The target is a NUDIX hydrolase from Piscirickettsiaceae, possibly one domain of a larger protein. The binding site spans a helix, the neighboring strands and the loops beside them.

Target sequence: MANQPDWLQQRSAAIPLIIDNDGIKVVLITTKPKKNDNWIFPKGQVELNMTAFDSAAKEAFEEAGVIGQINPVQFDEYQHKKWGGNMSVKVYTLEVSQILDQWPEMRDRHRQIVSLENAIDLVQSVQKNTLIKLKQKHFNTI

Starting minibinder, 65 residues: MRRKYSDEMAAAVLRQLSEQIARDPEVAREFRGYLPEFRRRYPGVDPLFALAKVLGQVRARRAAQ

Backbone model:
């Protein structure tokens, strides 16, 4: 019975945040195929010999067309169901400094910028608690 | 190890990033200083991501000043 290599089993995600005087907004994308309108924050496999946080930043750039500063301190972790088992997804926040008009996967994904409140409602169930945690942390620091 | 995006899309994104780097001489200078270090850290990294990542780092540093 062969297990997948550790690097193949690792996934990471980035929550692309726009923080201003009006509050926190999140950049969301659709899963593939984009016609299904299933919204997520970016995620993917951690690349071989890359840190989980840099890999998360790469997914945010490729999938959502965002550039910014990834926080190397892990924010959260959730389980993602995959046929045959669960995979852990390490979640990092990314402070967006720029949103590209053209980005690598723009033909395969829709993108929208929404309030944190709306993002909680929109994302797949496995990502909701992470965004709720983010909202609670924001209140505690005000 | 297939690219997740077309050569045409890659070219469009590269043009966009290159224009942004060239627009600000101080950004361009800092970018050229950081890019080699990032590439040594991640040999074989997708060049497009390397540009985006380093641009983000330079802008974050300058915003903190």
């Amino acid at each position: 019975m062969a297990n997948q290599p550790d690097w193949l089993q690792q996934r990471s995600a980035a929550i692309p945040l726009i923080i201003d005087n009006d509050g926190i907004k999140v950049v969301l994308i659709t899963t593939k195929p984009k016609k299904n309108d299933n919204w997520i924050f970016p995620k993917g496999q951690v690349e071989l010999n890359m840190t989980a946080f840099d890999s998360a930043a790469k997914e945010a750039f490729e999938e959502a067309g965002v550039i910014g500063q990834i926080n190397p301190v892990q924010f959260d972790e959730y389980q993602h169901k995959k046929w045959g088992g669960n995979m852990s997804v390490k979640v990092y926040t990314l402070e967006v400094s720029q949103i590209l008009d053209q980005w690598p996967e723009m033909r395969d994904r829709h993108r929208q910028i929404v309030s944190l409140e709306n993002a909680i409602d929109l994302v797949q169930s496995v990502q909701k608690n992470t965004l709720i945690k983010l909202k609670q942390k924001h209140f505690n620091t005000i | 190890m297939r690219r997740k995006y077309s050569d045409e899309m890659a070219a469009a994104v590269l043009r966009q990033l290159s224009e942004q780097i060239a627009r600000d001489p101080e950004v361009a200078r800092e970018f050229r200083g950081y890019l080699p270090e990032f590439r040594r850290r991640y040999p074989g990294v997708d060049p497009l991501f390397a540009l985006a990542k380093v641009l983000g780092q330079v802008r974050a540093r300058r915003a903190a000043q």

The binder's first helix lies along the target loop from L100 to P104, its third helix covers target F61 and I67, and a connecting loop meets target M50 and D54. All structures and binding outcomes here are computer predictions, not measurements. Each round makes substitutions in the baseline, the best design so far.

## Round 1: M9Q/L51R

Variant M9Q/L51R behaves as an improved binder in the prediction and becomes the baseline. In the first helix, M9 rests against target M106 and R107. Glutamine keeps the M106 contact, reaches P104, and hydrogen-bonds to target Q102, R107 and the W103 backbone. Position 51 makes no lasting contact either way, so the amide is the likelier, though unproven, contributor.

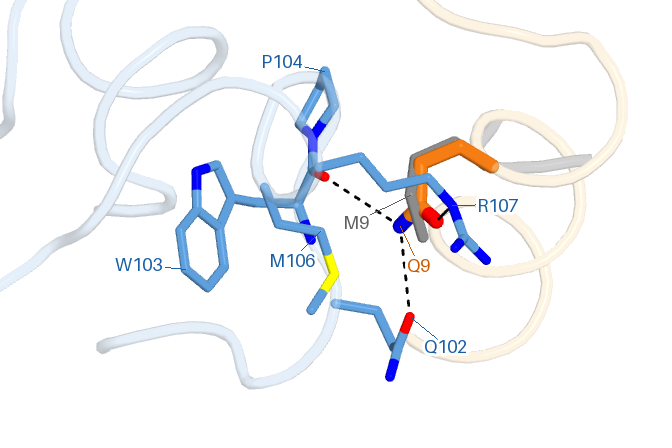
M9Q beside target Q102, W103, P104, M106 and R107, with the old side chain gray, the new one orange and target residues blue. Throughout, dashed lines are the polar contacts of just the one model drawn; the text goes by what most predictions agree on, which may be fewer bonds.

## Round 2: Q9W/L17D/K53Y

Q9W/L17D/K53Y versus the baseline in predicted binding: a large advantage to the baseline. Tryptophan trades Q9's hydrogen bonds for contact with target L100, while aspartate removes L17's hydrophobic contact there. Y53 hydrogen-bonds to target D54 in place of a salt bridge. The binder shifts, and its V13 leaves target F61, Q102 and W103.

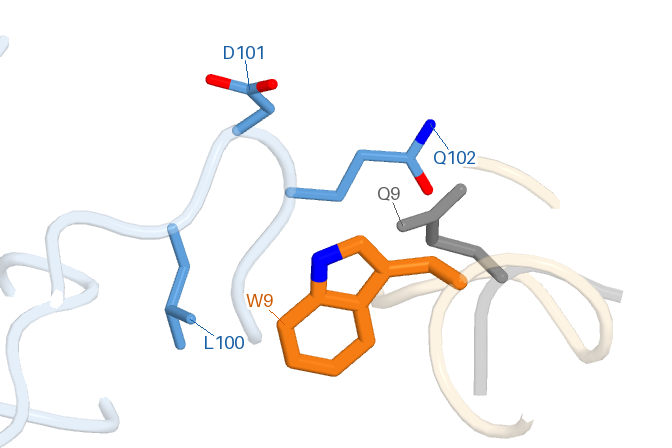
Q9W near target L100, D101 and Q102, with the old binder laid onto the new pose.

## Round 3: K4Y/A12H

The K4Y/A12H variant's engagement with the target likely fades sharply, and it cannot be placed reliably. In the baseline, K4 only grazes target K32 and D108, and A12 grazes Q102. Such light contacts do not explain the loss.

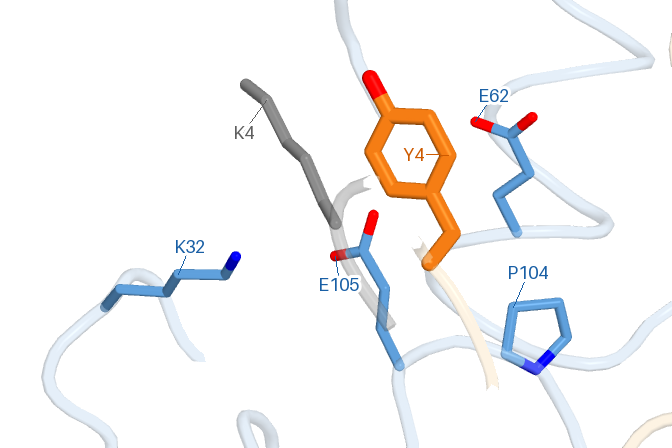
K4Y near target K32, E62, P104 and E105.

## Round 4: Y5A/Y42W/F49Y

Variant Y5A/Y42W/F49Y is predicted to be a compromised binder. Alanine gives up Y5's contact with target P104. In the connecting loop, tryptophan loses Y42's contact with target M50 and its hydrogen bond to D54. Y49 keeps target K58 and F61 but loses A57. All three thin the interface.

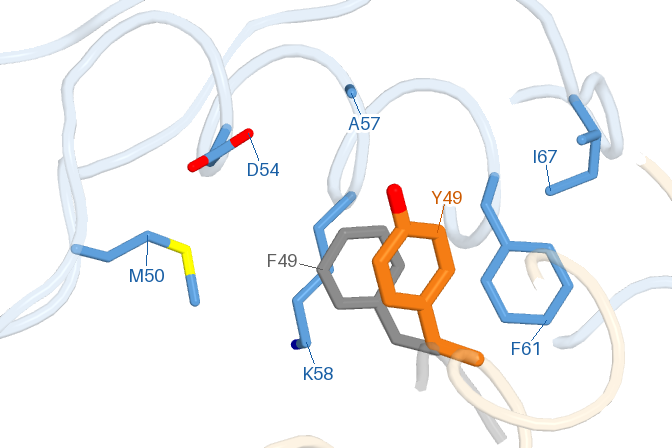
F49Y among target M50, D54, A57, K58, F61 and I67.

## Round 5: E8K/L17F/Y42F

Against E8K/L17F/Y42F, predicted binding strongly favors the baseline, and the variant's position is uncertain. E8K puts a positive charge near target R107, L17F adds bulk by L100, and Y42F removes the hydroxyl available to D54. Their effects cannot be separated here.

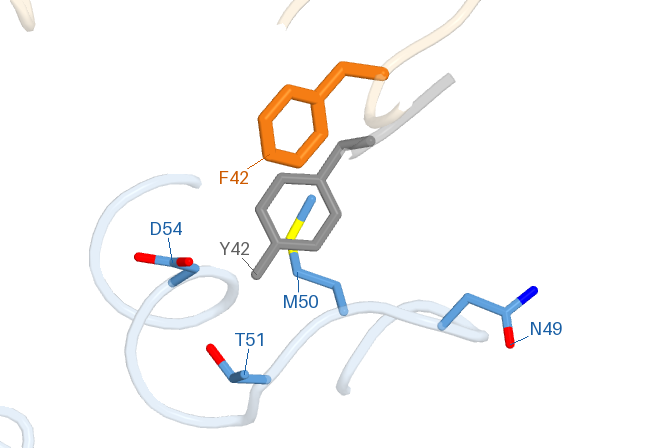
Y42F, laid onto the baseline pose, near target N49, M50, T51 and D54.

## Round 6: L55A/R59K

With L55A/R59K, engagement likely falls steeply, leaving no dependable binding arrangement. In the baseline's third helix, L55 brushes target Q98 and R59 hydrogen-bonds to it. Lysine keeps the charge but may lack the reach, while alanine offers less hydrophobic surface.

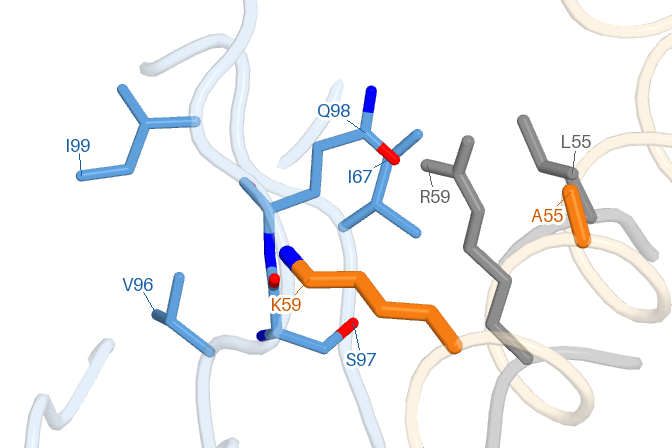
R59K and L55A, laid onto the baseline pose, near target I67, V96, S97, Q98 and I99.

## Round 7: V13A/Q20E/A60L

Variant V13A/Q20E/A60L is modelled as a severely compromised binder. V13 fits among target F61, Q102, W103 and P104, but alanine reaches only the last two, and binder Q9 loses its bonds to Q102 and W103. E20 still hydrogen-bonds to target Q98 and L60 settles against Q69, so the underfilled hollow is the likeliest cause.

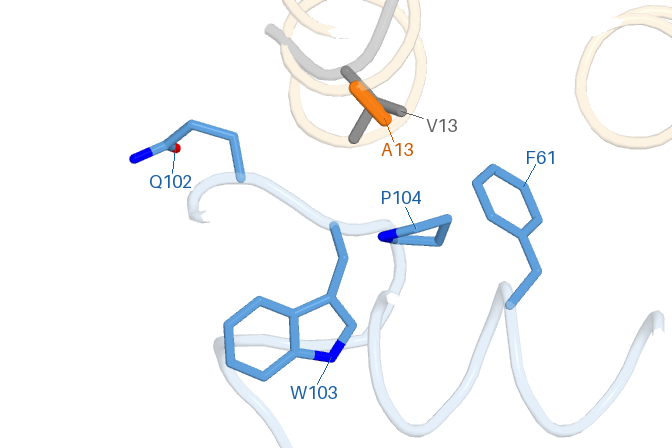
V13A among target F61, Q102, W103 and P104.

## Round 8: Q9Y/D46R/L48I

Q9Y/D46R/L48I versus the baseline in computed binding: the baseline leads widely, and the variant cannot be positioned with confidence. D46R removes a like charge near target E62. However, tyrosine replaces Q9's amide with a bulky ring, and isoleucine changes the shape presented to target F61. Either could outweigh any electrostatic relief.

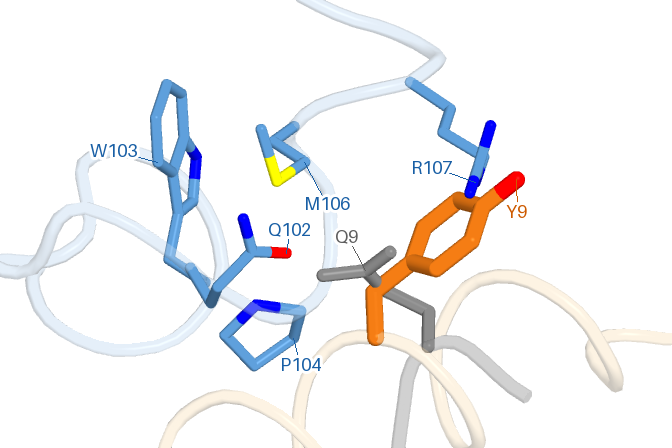
Q9Y, laid onto the baseline pose, beside target Q102, W103, P104, M106 and R107.

## Round 9: Q16F/Q20L

The Q16F/Q20L variant's engagement likely weakens greatly, with no clear placement emerging. Binder Q16 hydrogen-bonds to the backbone of target D101 and Q102, and Q20 to target Q98. Hydrophobic side chains cannot make these bonds and may leave those polar groups unsatisfied.

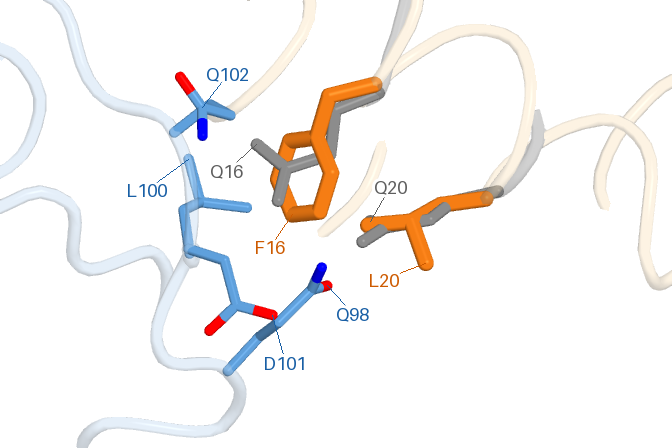
Q16F and Q20L, laid onto the baseline pose, near target Q98, L100, D101 and Q102.

## Round 10: Q16W/Y42W/F49H

Variant Q16W/Y42W/F49H is expected to be a far poorer binder, and its location on the target is unresolved. Position 16 again loses its amide, and a larger ring replaces Y42 by target D54. Histidine offers a smaller, more polar face where F49 covers target A57, K58 and F61.

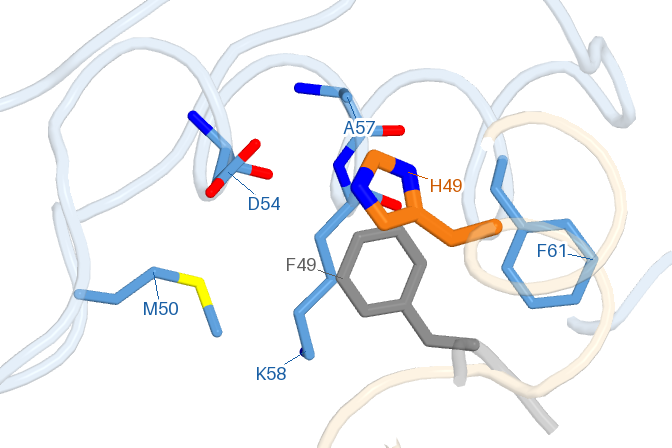
F49H, laid onto the baseline pose, near target M50, D54, A57, K58 and F61.

## Round 11: Q9M/L48Y/F49L

Against Q9M/L48Y/F49L, the baseline holds a large predicted advantage, and the variant finds no trustworthy fit. Methionine gives up Q9's hydrogen bonds but was accommodated in the starting design. Suspicion therefore falls on the third helix, where both substitutions reshape the contact with target F61.

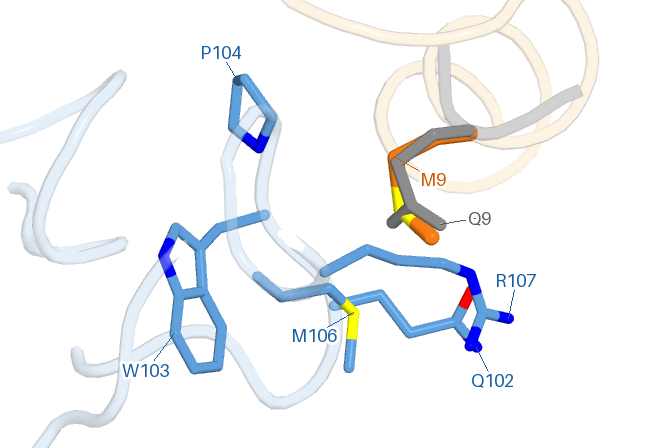
Q9M beside target Q102, W103, P104, M106 and R107.

## Round 12: R41N/Y42L/F49Y

The R41N/Y42L/F49Y variant's engagement likely fades. N41 loses arginine's faint contact with target T51 and D54. L42 abandons target M50 and D54 and merely skims N49. As in round 4, Y49 loses target A57, hinting that its hydroxyl fits poorly, though position 42 changes both times.

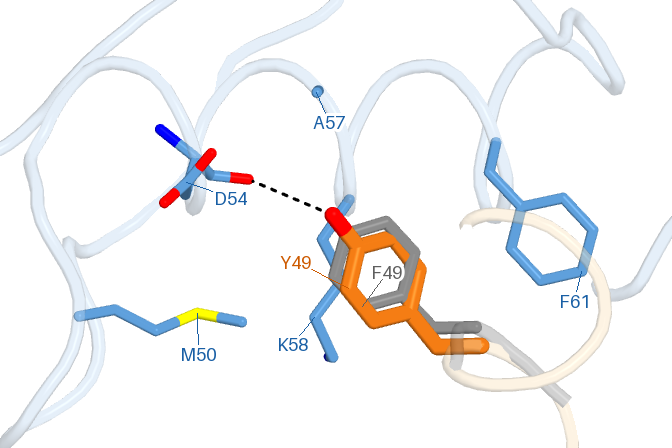
F49Y among target M50, D54, A57, K58 and F61.

## Round 13: K53L/V54F/G56A

Variant K53L/V54F/G56A is predicted to be an improved binder and becomes the baseline. A56 meets target G68, where the lack of a side chain leaves room for a methyl, and alanine also favors helices. L53 gives up the salt bridge to target D54, while F54 makes no lasting target contact.

Elsewhere, binder L17 gains target F61 and V45 gains M50 and K58. Binder D46 no longer sits close to target E62, and R59 loses its bond to Q98. Closer hydrophobic packing may explain the gain, but no substitution is isolated.

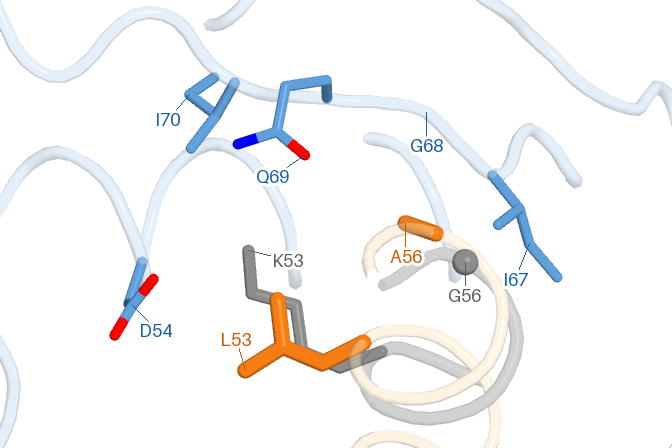
G56A and K53L near target D54, I67, G68, Q69 and I70.

## Round 14: Q9M/Y42F/V45G

Q9M/Y42F/V45G versus the baseline in predicted binding: about a tie, so the baseline stays. M9 trades hydrogen bonds for contact with target R107, and G45 loses target M50 and K58. F42 still lies against target M50 and D54 without a hydrogen bond. A new salt bridge from binder R41 to D54 may compensate. Neither the Q9 amide nor the Y42 hydroxyl appears essential here.

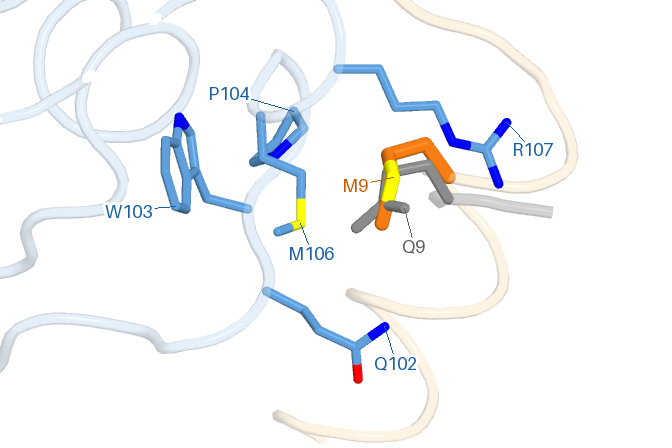
Q9M beside target Q102, W103, P104, M106 and R107.

## Round 15: L17G/A56E

With L17G/A56E, engagement likely drops sharply, and no credible complex emerges. Glycine strips away L17's contacts with target F61 and L100 and may loosen the first helix. Glutamate brings bulk and charge to the snug spot by target G68.

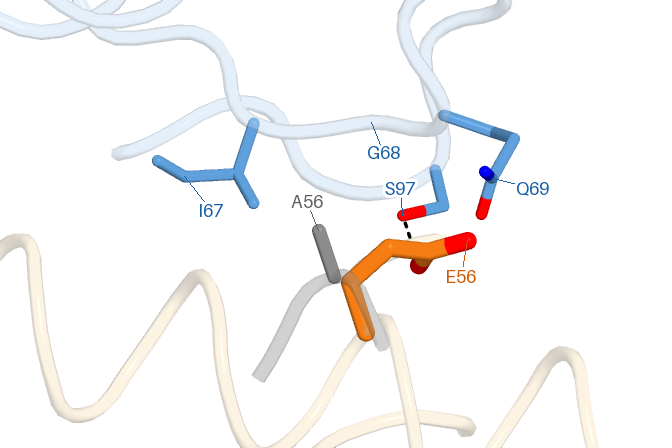
A56E near target I67, G68, Q69 and S97.

## Round 16: Y42S/A52R

Variant Y42S/A52R is modelled as a heavily compromised binder. S42 keeps target M50 and the bond to D54, and adds one to the T51 backbone. R52 retains target F61 but loses I67. The binder shifts and its Q9 loses its bonds to target Q102 and W103, plausibly because arginine overfills a space suited to alanine.

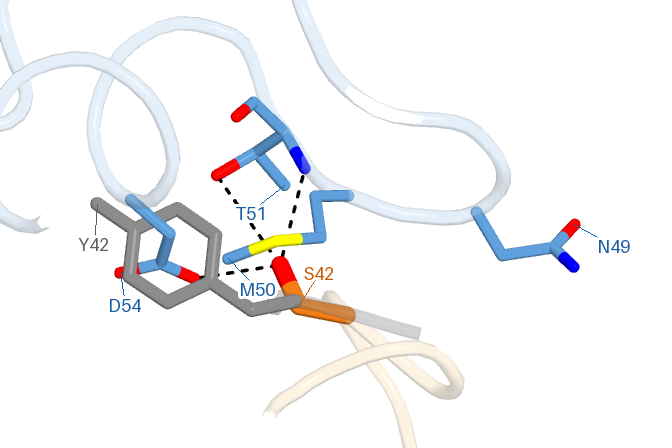
Y42S near target N49, M50, T51 and D54, with the old binder laid onto the new pose.

## The final design

The best design is the round 13 variant, carrying M9Q/L51R/K53L/V54F/G56A. It is predicted to bind far better than the starting design, with a confidently modelled interface.

Final sequence: MRRKYSDEQAAAVLRQLSEQIARDPEVAREFRGYLPEFRRRYPGVDPLFARALFLAQVRARRAAQ

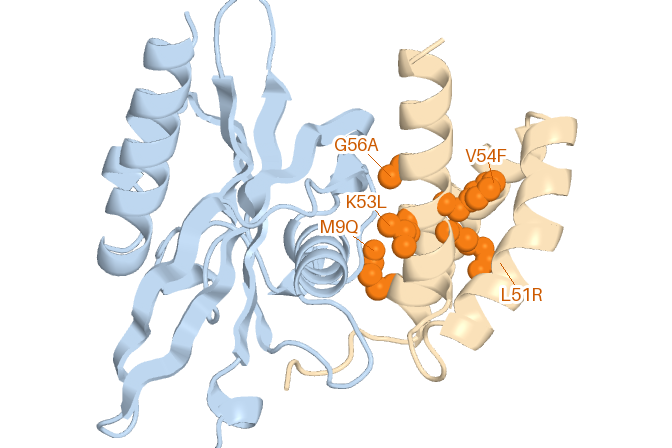
The final complex, with the target pale blue, the binder pale orange and side chains that differ from the start as orange spheres.

## What this target wants

The predictions favor a hydrophobic center around target F61, built from binder V13, L17, L48, F49 and A52. They favor small side chains at binder positions 52 and 56, facing target I67 and G68, and tyrosine or phenylalanine at 42, against target M50 and D54.

Along the edge, they favor hydrogen-bonding residues: binder Q16 for the target's D101 and Q102 backbone, Q20 for Q98, and R59 for the S97 backbone. Binder position 9 suits a flexible glutamine or methionine.

The predictions argue against shrinking binder positions 13 or 17, placing aromatic rings at 9 or 16, making 49 more polar, or putting long charged side chains at 52 or 56. Because substitutions always come in groups, each preference remains an inference.